A minibinder against the MobC relaxosome protein

The surface this binder covers on MobC, a plasmid mobilization relaxosome protein from Oscillospiraceae, is almost entirely helical and mixes aliphatic and aromatic side chains with polar and charged ones. The minibinder has 71 residues, arranged as two helices joined by a loop. All structures and binding effects described here are predicted by computation, and none is measured in a laboratory.

Target sequence: MSRNIVRHLRFSKSEYEAVSRKASYLKMPKGRFIRKIAVQGNMKRYDLYELRKITRAFNYCGDSLGQIRKIAETEKSEYLPEIENLQDRFLNISKSFEKEIKKLRPNVLL

Starting binder sequence: MQEEELEEIKEILEKLNEQGERLERSLRDEGDISLIDFIAQVEDAAAAVQALVNLLARRVKRLREQEAANN

The predicted pose of the binder on its target:
Amino acid sequence: MSRNIVRHLRFSKSEYEAVSRKASYLKMPKGRFIRKIAVQGNMKRYDLYELRKITRAFNYCGDSLGQIRKIAETEKSEYLPEIENLQDRFLNISKSFEKEIKKLRPNVLL
Amino acid sequence: MQEEELEEIKEILEKLNEQGERLERSLRDEGDISLIDFIAQVEDAAAAVQALVNLLARRVKRLREQEAANN
Repeated sequence: MSRNIVRHLRFSKSEYEAVSRKASYLKMPKGRFIRKIAVQGNMKRYDLYELRKITRAFNYCGDSLGQIRKIAETEKSEYLPEIENLQDRFLNISKSFEKEIKKLRPNVLL
Repeated sequence: MQEEELEEIKEILEKLNEQGERLERSLRDEGDISLIDFIAQVEDAAAAVQALVNLLARRVKRLREQEAANN
């Protein structure tokens, strides 16, 4: 048994509640959960908050490009085909990003 | 001025095309890019889309005011 090093950590109430919810969701003791994330986790694979920010930004871009498309159609703008191509491009990027996220994260949802 | 608006729209569209191409390449290369770098690229694209939304919102407001004045 090689776990003989003890360290004390202080958490805010909100930090401790978040750790507790995530550990409970995974049916894992808090100590094991904290060690697993600190040892095996990396910023590329585990920052759920940042990944959610990206998803929200893509959704905002998609909605905004849809509004832009309506304006271009109404005005019969010469840029309508380019706007349509951008809309398709960003939709495909969003889909591809979701696929890559599934590859980069363990099959344990957070 | 309409000419200035059209030039600004064109510049933003060109920037968005370049940013989209970079994002597509990053994803095609199977994640050699760090997630932090990818987040920064997406945030840059979102900022450009926001700029376009703001520009077109001003244009829509102007057109609605002109339509109201004609009626």

Each round changes the parent sequence, meaning the best binder so far, and is judged against it. The starting binder cannot be placed on the target with confidence.

If L23Y and L35F are engineered into this binder, the target is predicted to find it a looser partner. Each helix trades a leucine for an aromatic ring, but neither version has a reliable placement, so contacts cannot explain the loss. Both changes are dropped.

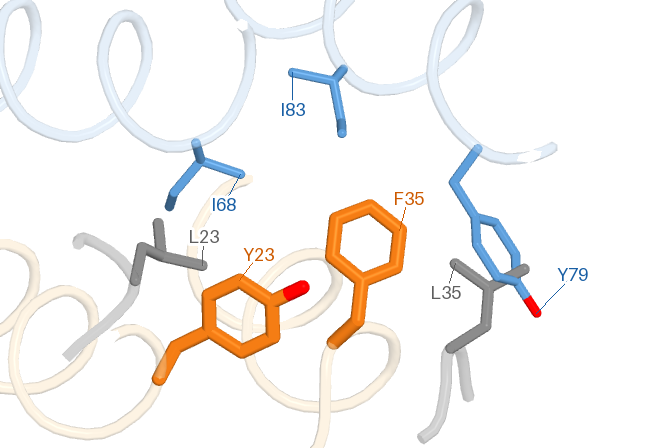
L23Y and L35F near target I68, Y79 and I83, with the old binder laid onto the new pose, old side chains in gray, new ones in orange and target residues in blue. Each close-up shows one of several predicted models, with close polar atoms joined by dashes; only those that persist from model to model count as bonds in the text.

The modelled grip of the V60D variant neither tightens nor loosens. An acid replaces a small hydrophobic side chain late in the second helix, and the binding mode stays unresolved. The parent sequence keeps V60.

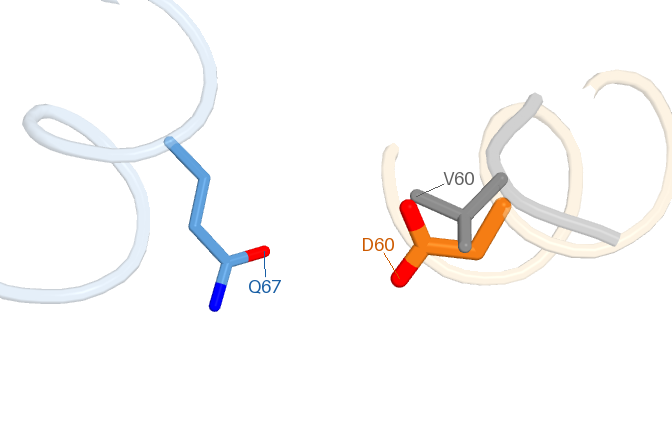
V60D beside target Q67, with the old binder laid onto the new pose.

Introducing E30M leaves the predicted affinity about the same. Removing this charge from the binder's loop does nothing to settle its position on the target, and the change is not kept.

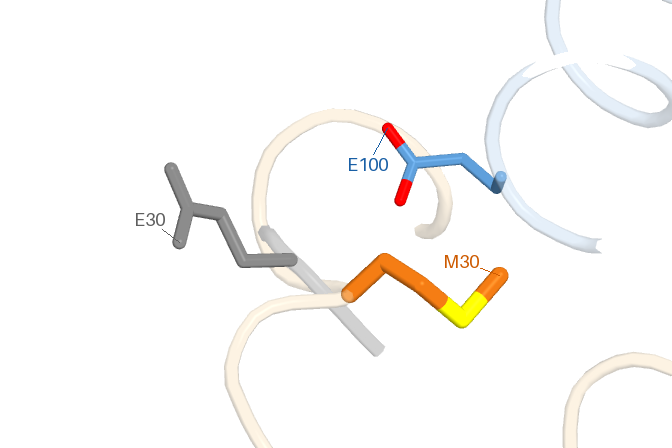
E30M with target E100.

With V49G and L52F, the binder is expected to bind less avidly. Glycine tends to destabilize a helix and phenylalanine needs more room than leucine, so either could harm the second helix. There are no trustworthy contacts to decide between them, and both are discarded.

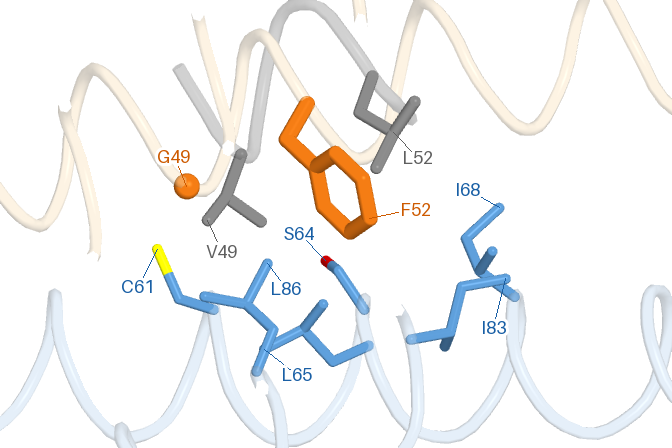
V49G and L52F among target C61, S64, L65, I68, I83 and L86.

The binder bearing E24D is computed to engage the target less tightly than the parent sequence does. Aspartate keeps the charge in the first helix but has a shorter reach and favors helices less. Either could matter, though the placement is too uncertain to say. E24 stays.

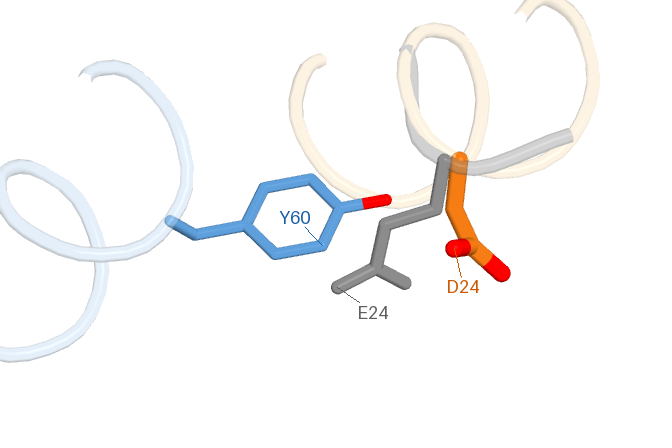
E24D near target Y60, with the old binder laid onto the new pose.

If V53L is built in, the target is predicted to find the binder a tighter partner. The complex now takes a well-defined arrangement, with L53 on the binder's second helix resting against target S64, Q67 and I68. Leucine reaches farther than valine and suits a helix better, and both properties may help seat the binder. V53L enters the parent sequence.

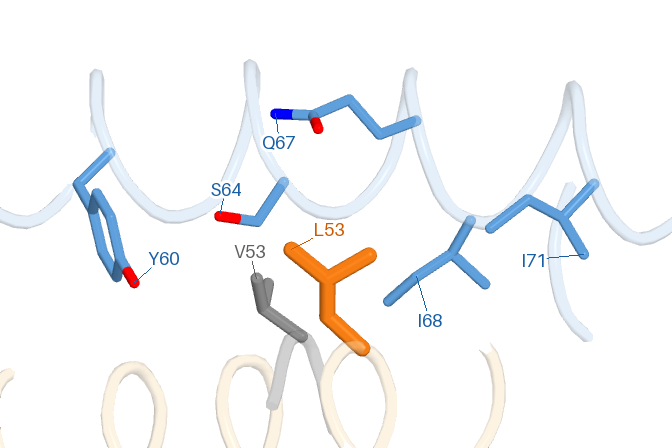
V53L with target Y60, S64, Q67, I68 and I71.

The grip of the variant carrying I39A and R59K tightens greatly in the prediction. In the second helix, I39 lies against target E50 and I54, whereas the smaller alanine touches only I54 and binder I36 takes up the contact with E50. Binder R59 forms a salt bridge with target E75, but the lysine finds no lasting partner. Binder L27 also leaves target I93. A large gain despite a lost salt bridge suggests that trimming position 39 lets the helix settle better, although neither change is tested alone. Both are carried forward.

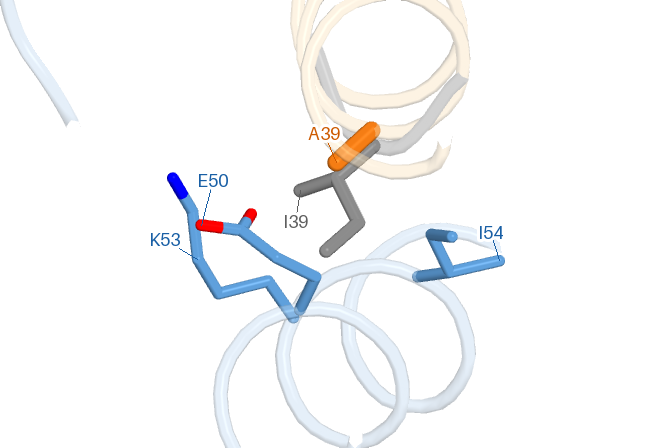
I39A with target E50, K53 and I54, the old binder laid onto the new pose.

Introducing I9S and L23E sharply decreases the predicted affinity. In the parent sequence, these first-helix residues cover target Y79 and I93, respectively, and the variant no longer has a dependable placement. Serine and glutamate are probably poor substitutes against an aromatic ring and an aliphatic side chain, but their effects cannot be separated. Neither is kept.

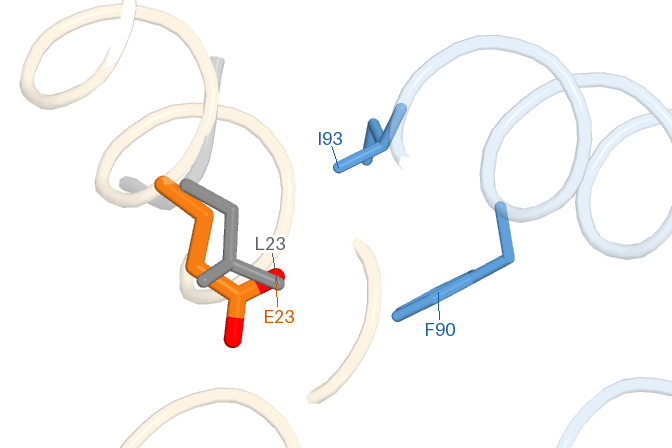
L23E near target F90 and I93, with the variant laid onto the earlier design's pose.

With A45T, the binder is expected to bind much as before. The alanine, midway along the second helix, touches target F90. Threonine keeps that contact and adds target C61, while binder L23 also reaches F90. The site seems to have room for a slightly larger residue without rewarding it, so A45 remains.

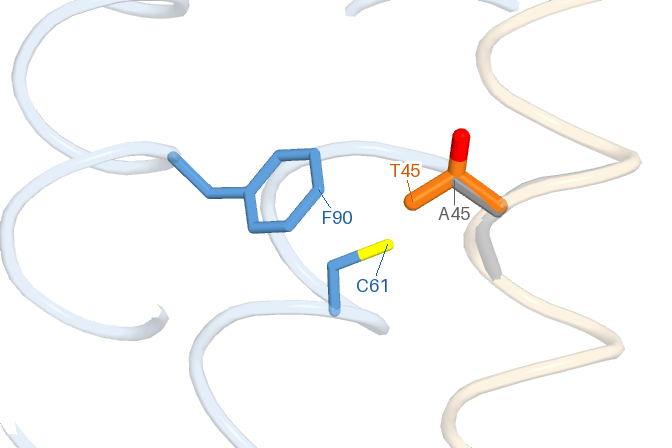
A45T with target C61 and F90.

The binder bearing A46I is modelled to engage the target far less tightly than the parent sequence does. The alanine sits against target Y60. Isoleucine meets target A57 instead, and binder Q50, a turn along the second helix, loses its packing against Y60. The branched side chain may be too bulky for this close approach, and it is rejected.

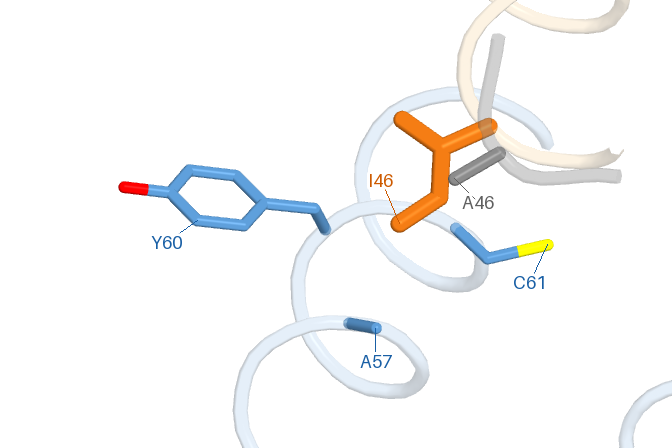
A46I with target A57, Y60 and C61.

If E43F is engineered into the second helix, the target is predicted to find the binder a much looser partner. The glutamate only grazes target K53 and A57. The ring settles against A57, but binder L35 parts from target F97, suggesting that bulk at this edge disturbs more useful packing elsewhere. E43 is retained.

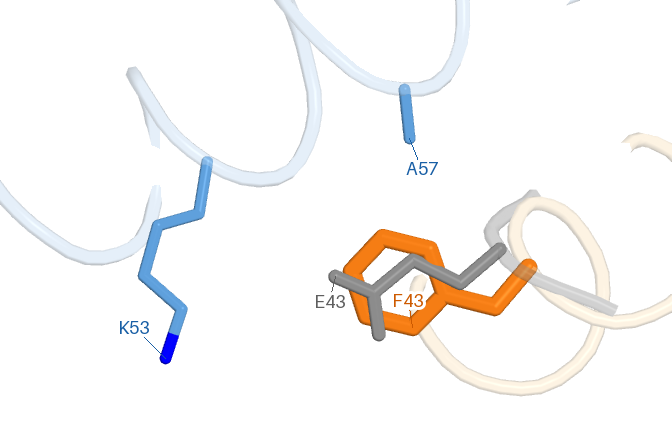
E43F with target K53 and A57.

The computed grip of the variant with V42Y and E43V loosens greatly. Binder V42 fits against target A57 and F58, and tyrosine extends this to C61, while valine at 43 loses the glutamate's light contacts. The binder shifts, bringing its V49 onto target C61 and taking its F38 off target I54. Crowding by the tyrosine is a plausible cause, though E43V may contribute. Both are dropped.

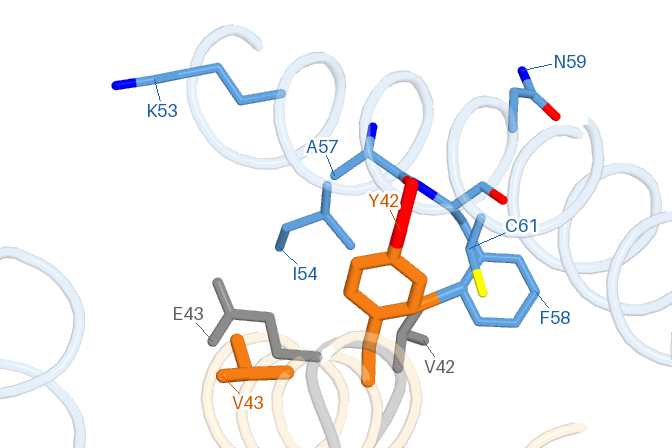
V42Y and E43V with target K53, I54, A57, F58, N59 and C61.

Introducing Q50P causes a large fall in predicted affinity. The glutamine lies against target Y60 and hydrogen-bonds to it, whereas the proline variant cannot be positioned reliably. Proline lacks both the side-chain amide and the backbone NH that a helix needs, so it probably distorts the second helix as well as removing a contact. Q50 stays.

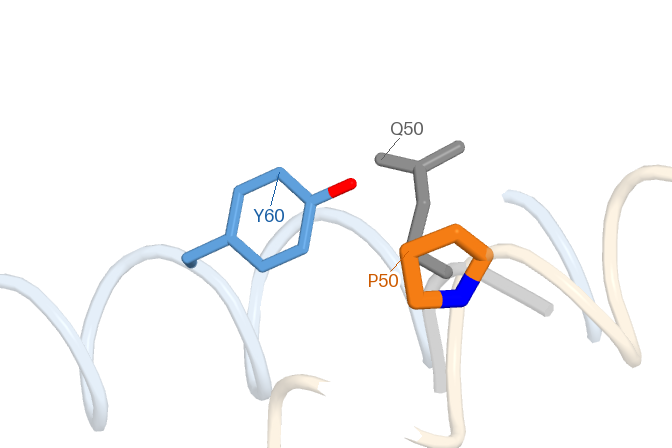
Q50P beside target Y60, with the variant laid onto the earlier design's pose.

With I9N, the binder is expected to bind less avidly. Old and new side chains both touch target Y79 from early in the first helix, so the contacts alone do not explain the decline. A polar amide presumably covers the ring less favorably than isoleucine, which also fits the earlier round containing I9S. The change is not kept.

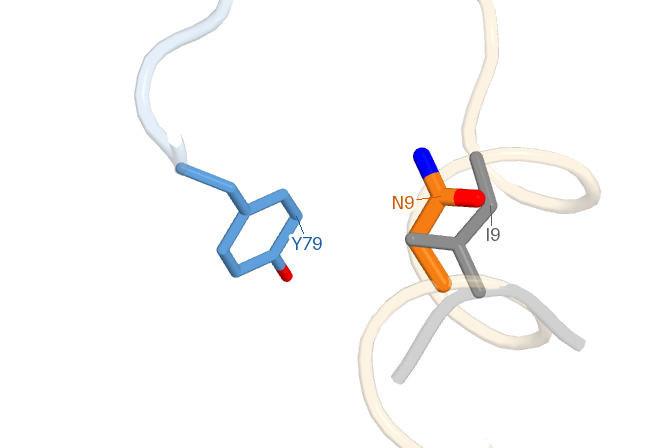
I9N with target Y79.

The binder bearing L13K and F38L is predicted to engage the target far less tightly than the parent sequence does. Binder L13 normally rests on target Y79 and E82, and binder F38 nestles among target I54, F58 and F97. After the changes, the binding mode becomes uncertain. A charge at one packing site, the loss of a ring at the other, or both could be responsible, and the pair is discarded.

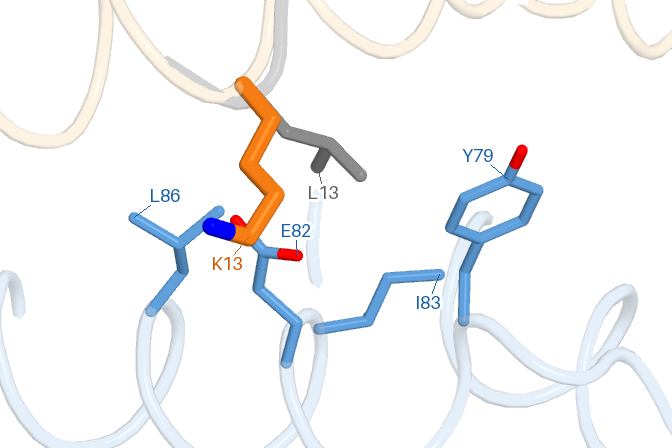
L13K near target Y79, E82, I83 and L86, with the variant laid onto the earlier design's pose.

If L56F is built into the second helix, the target is expected to find the binder a tighter partner. Leucine reaches only target I68, while phenylalanine spreads across I68, I71, A72 and I83. Binder V49 also gains contact with target C61. The ring appears to fill a hydrophobic hollow that leucine leaves partly empty, and L56F joins the parent sequence.

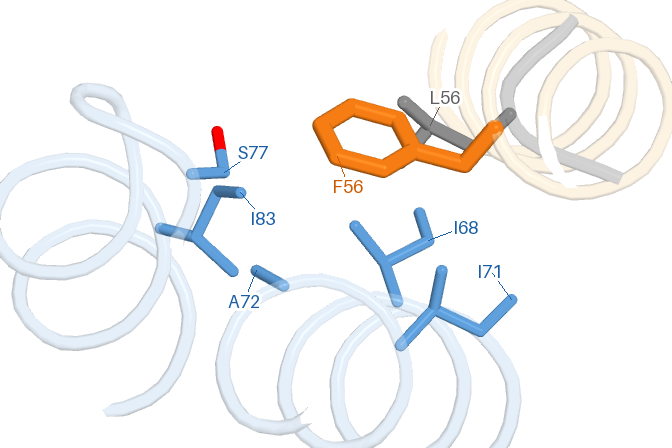
L56F with target I68, I71, A72, S77 and I83.

The modelled grip of the L27W variant loosens greatly. Near the end of the first helix, leucine lies against target S96 and F97. Tryptophan keeps both, hydrogen-bonds to S96 and reaches target E100. In addition, binder L23 meets target F90 and binder E43 forms a salt bridge with target K53. Yet binder L35 loses target F97, as it does with E43F, which suggests that the fit around that ring matters more than the added contacts. L27 is retained.

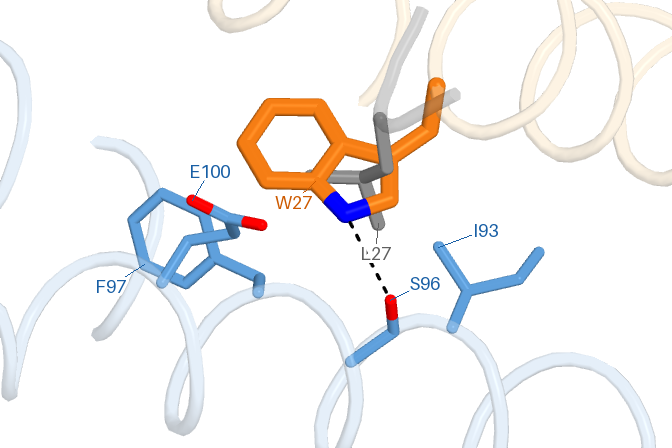
L27W with target I93, S96, F97 and E100.

The best design overall carries I39A, V53L, L56F and R59K. It has a confidently modelled interface and is predicted to bind far better than the starting sequence.

Final binder sequence: MQEEELEEIKEILEKLNEQGERLERSLRDEGDISLIDFAAQVEDAAAAVQALLNLFARKVKRLREQEAANN

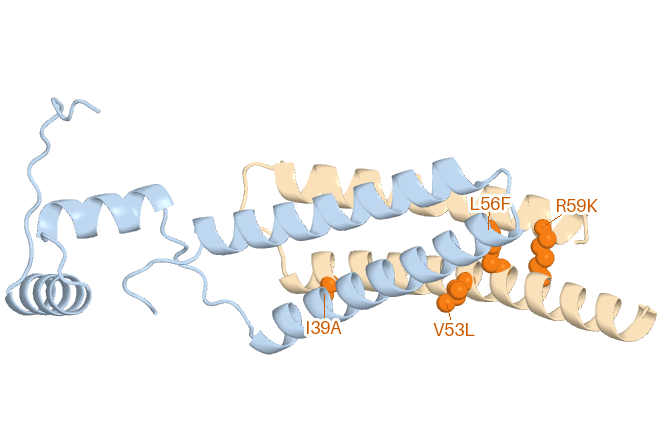
The whole final complex, with the target in pale blue, the binder in pale orange and the side chains that differ from the start as orange spheres.

The predictions favor a binder that lays a long hydrophobic face along this target, with side chains sized to each site. Extra bulk pays around target I68: leucine at binder position 53, and phenylalanine at 56, where it also reaches target I71, A72 and I83. At the other end, the favored arrangement sets binder F38 among target I54, F58 and F97, with binder L27 and L35 also against F97. The first helix does best with hydrophobic I9 and L13 on target Y79 and its L23 on target I93. Polar contacts accompany these, from binder N17 to target E82 and R89 and from binder E24 to target R89.

Where the second helix passes target I54, A57 and Y60, the predictions favor compact side chains, namely alanine at binder positions 39 and 46 and valine at 42, followed by glutamine at 50. Position 45 accepts alanine or threonine. The preferences at 13, 23, 35, 38, 39 and 42 rest on paired changes and are less certain. The predictions argue against polar replacements on the hydrophobic face, proline within the second helix, and bulky residues at binder positions 27, 43 and 46, where new contacts come at the expense of existing packing on target F97 or Y60.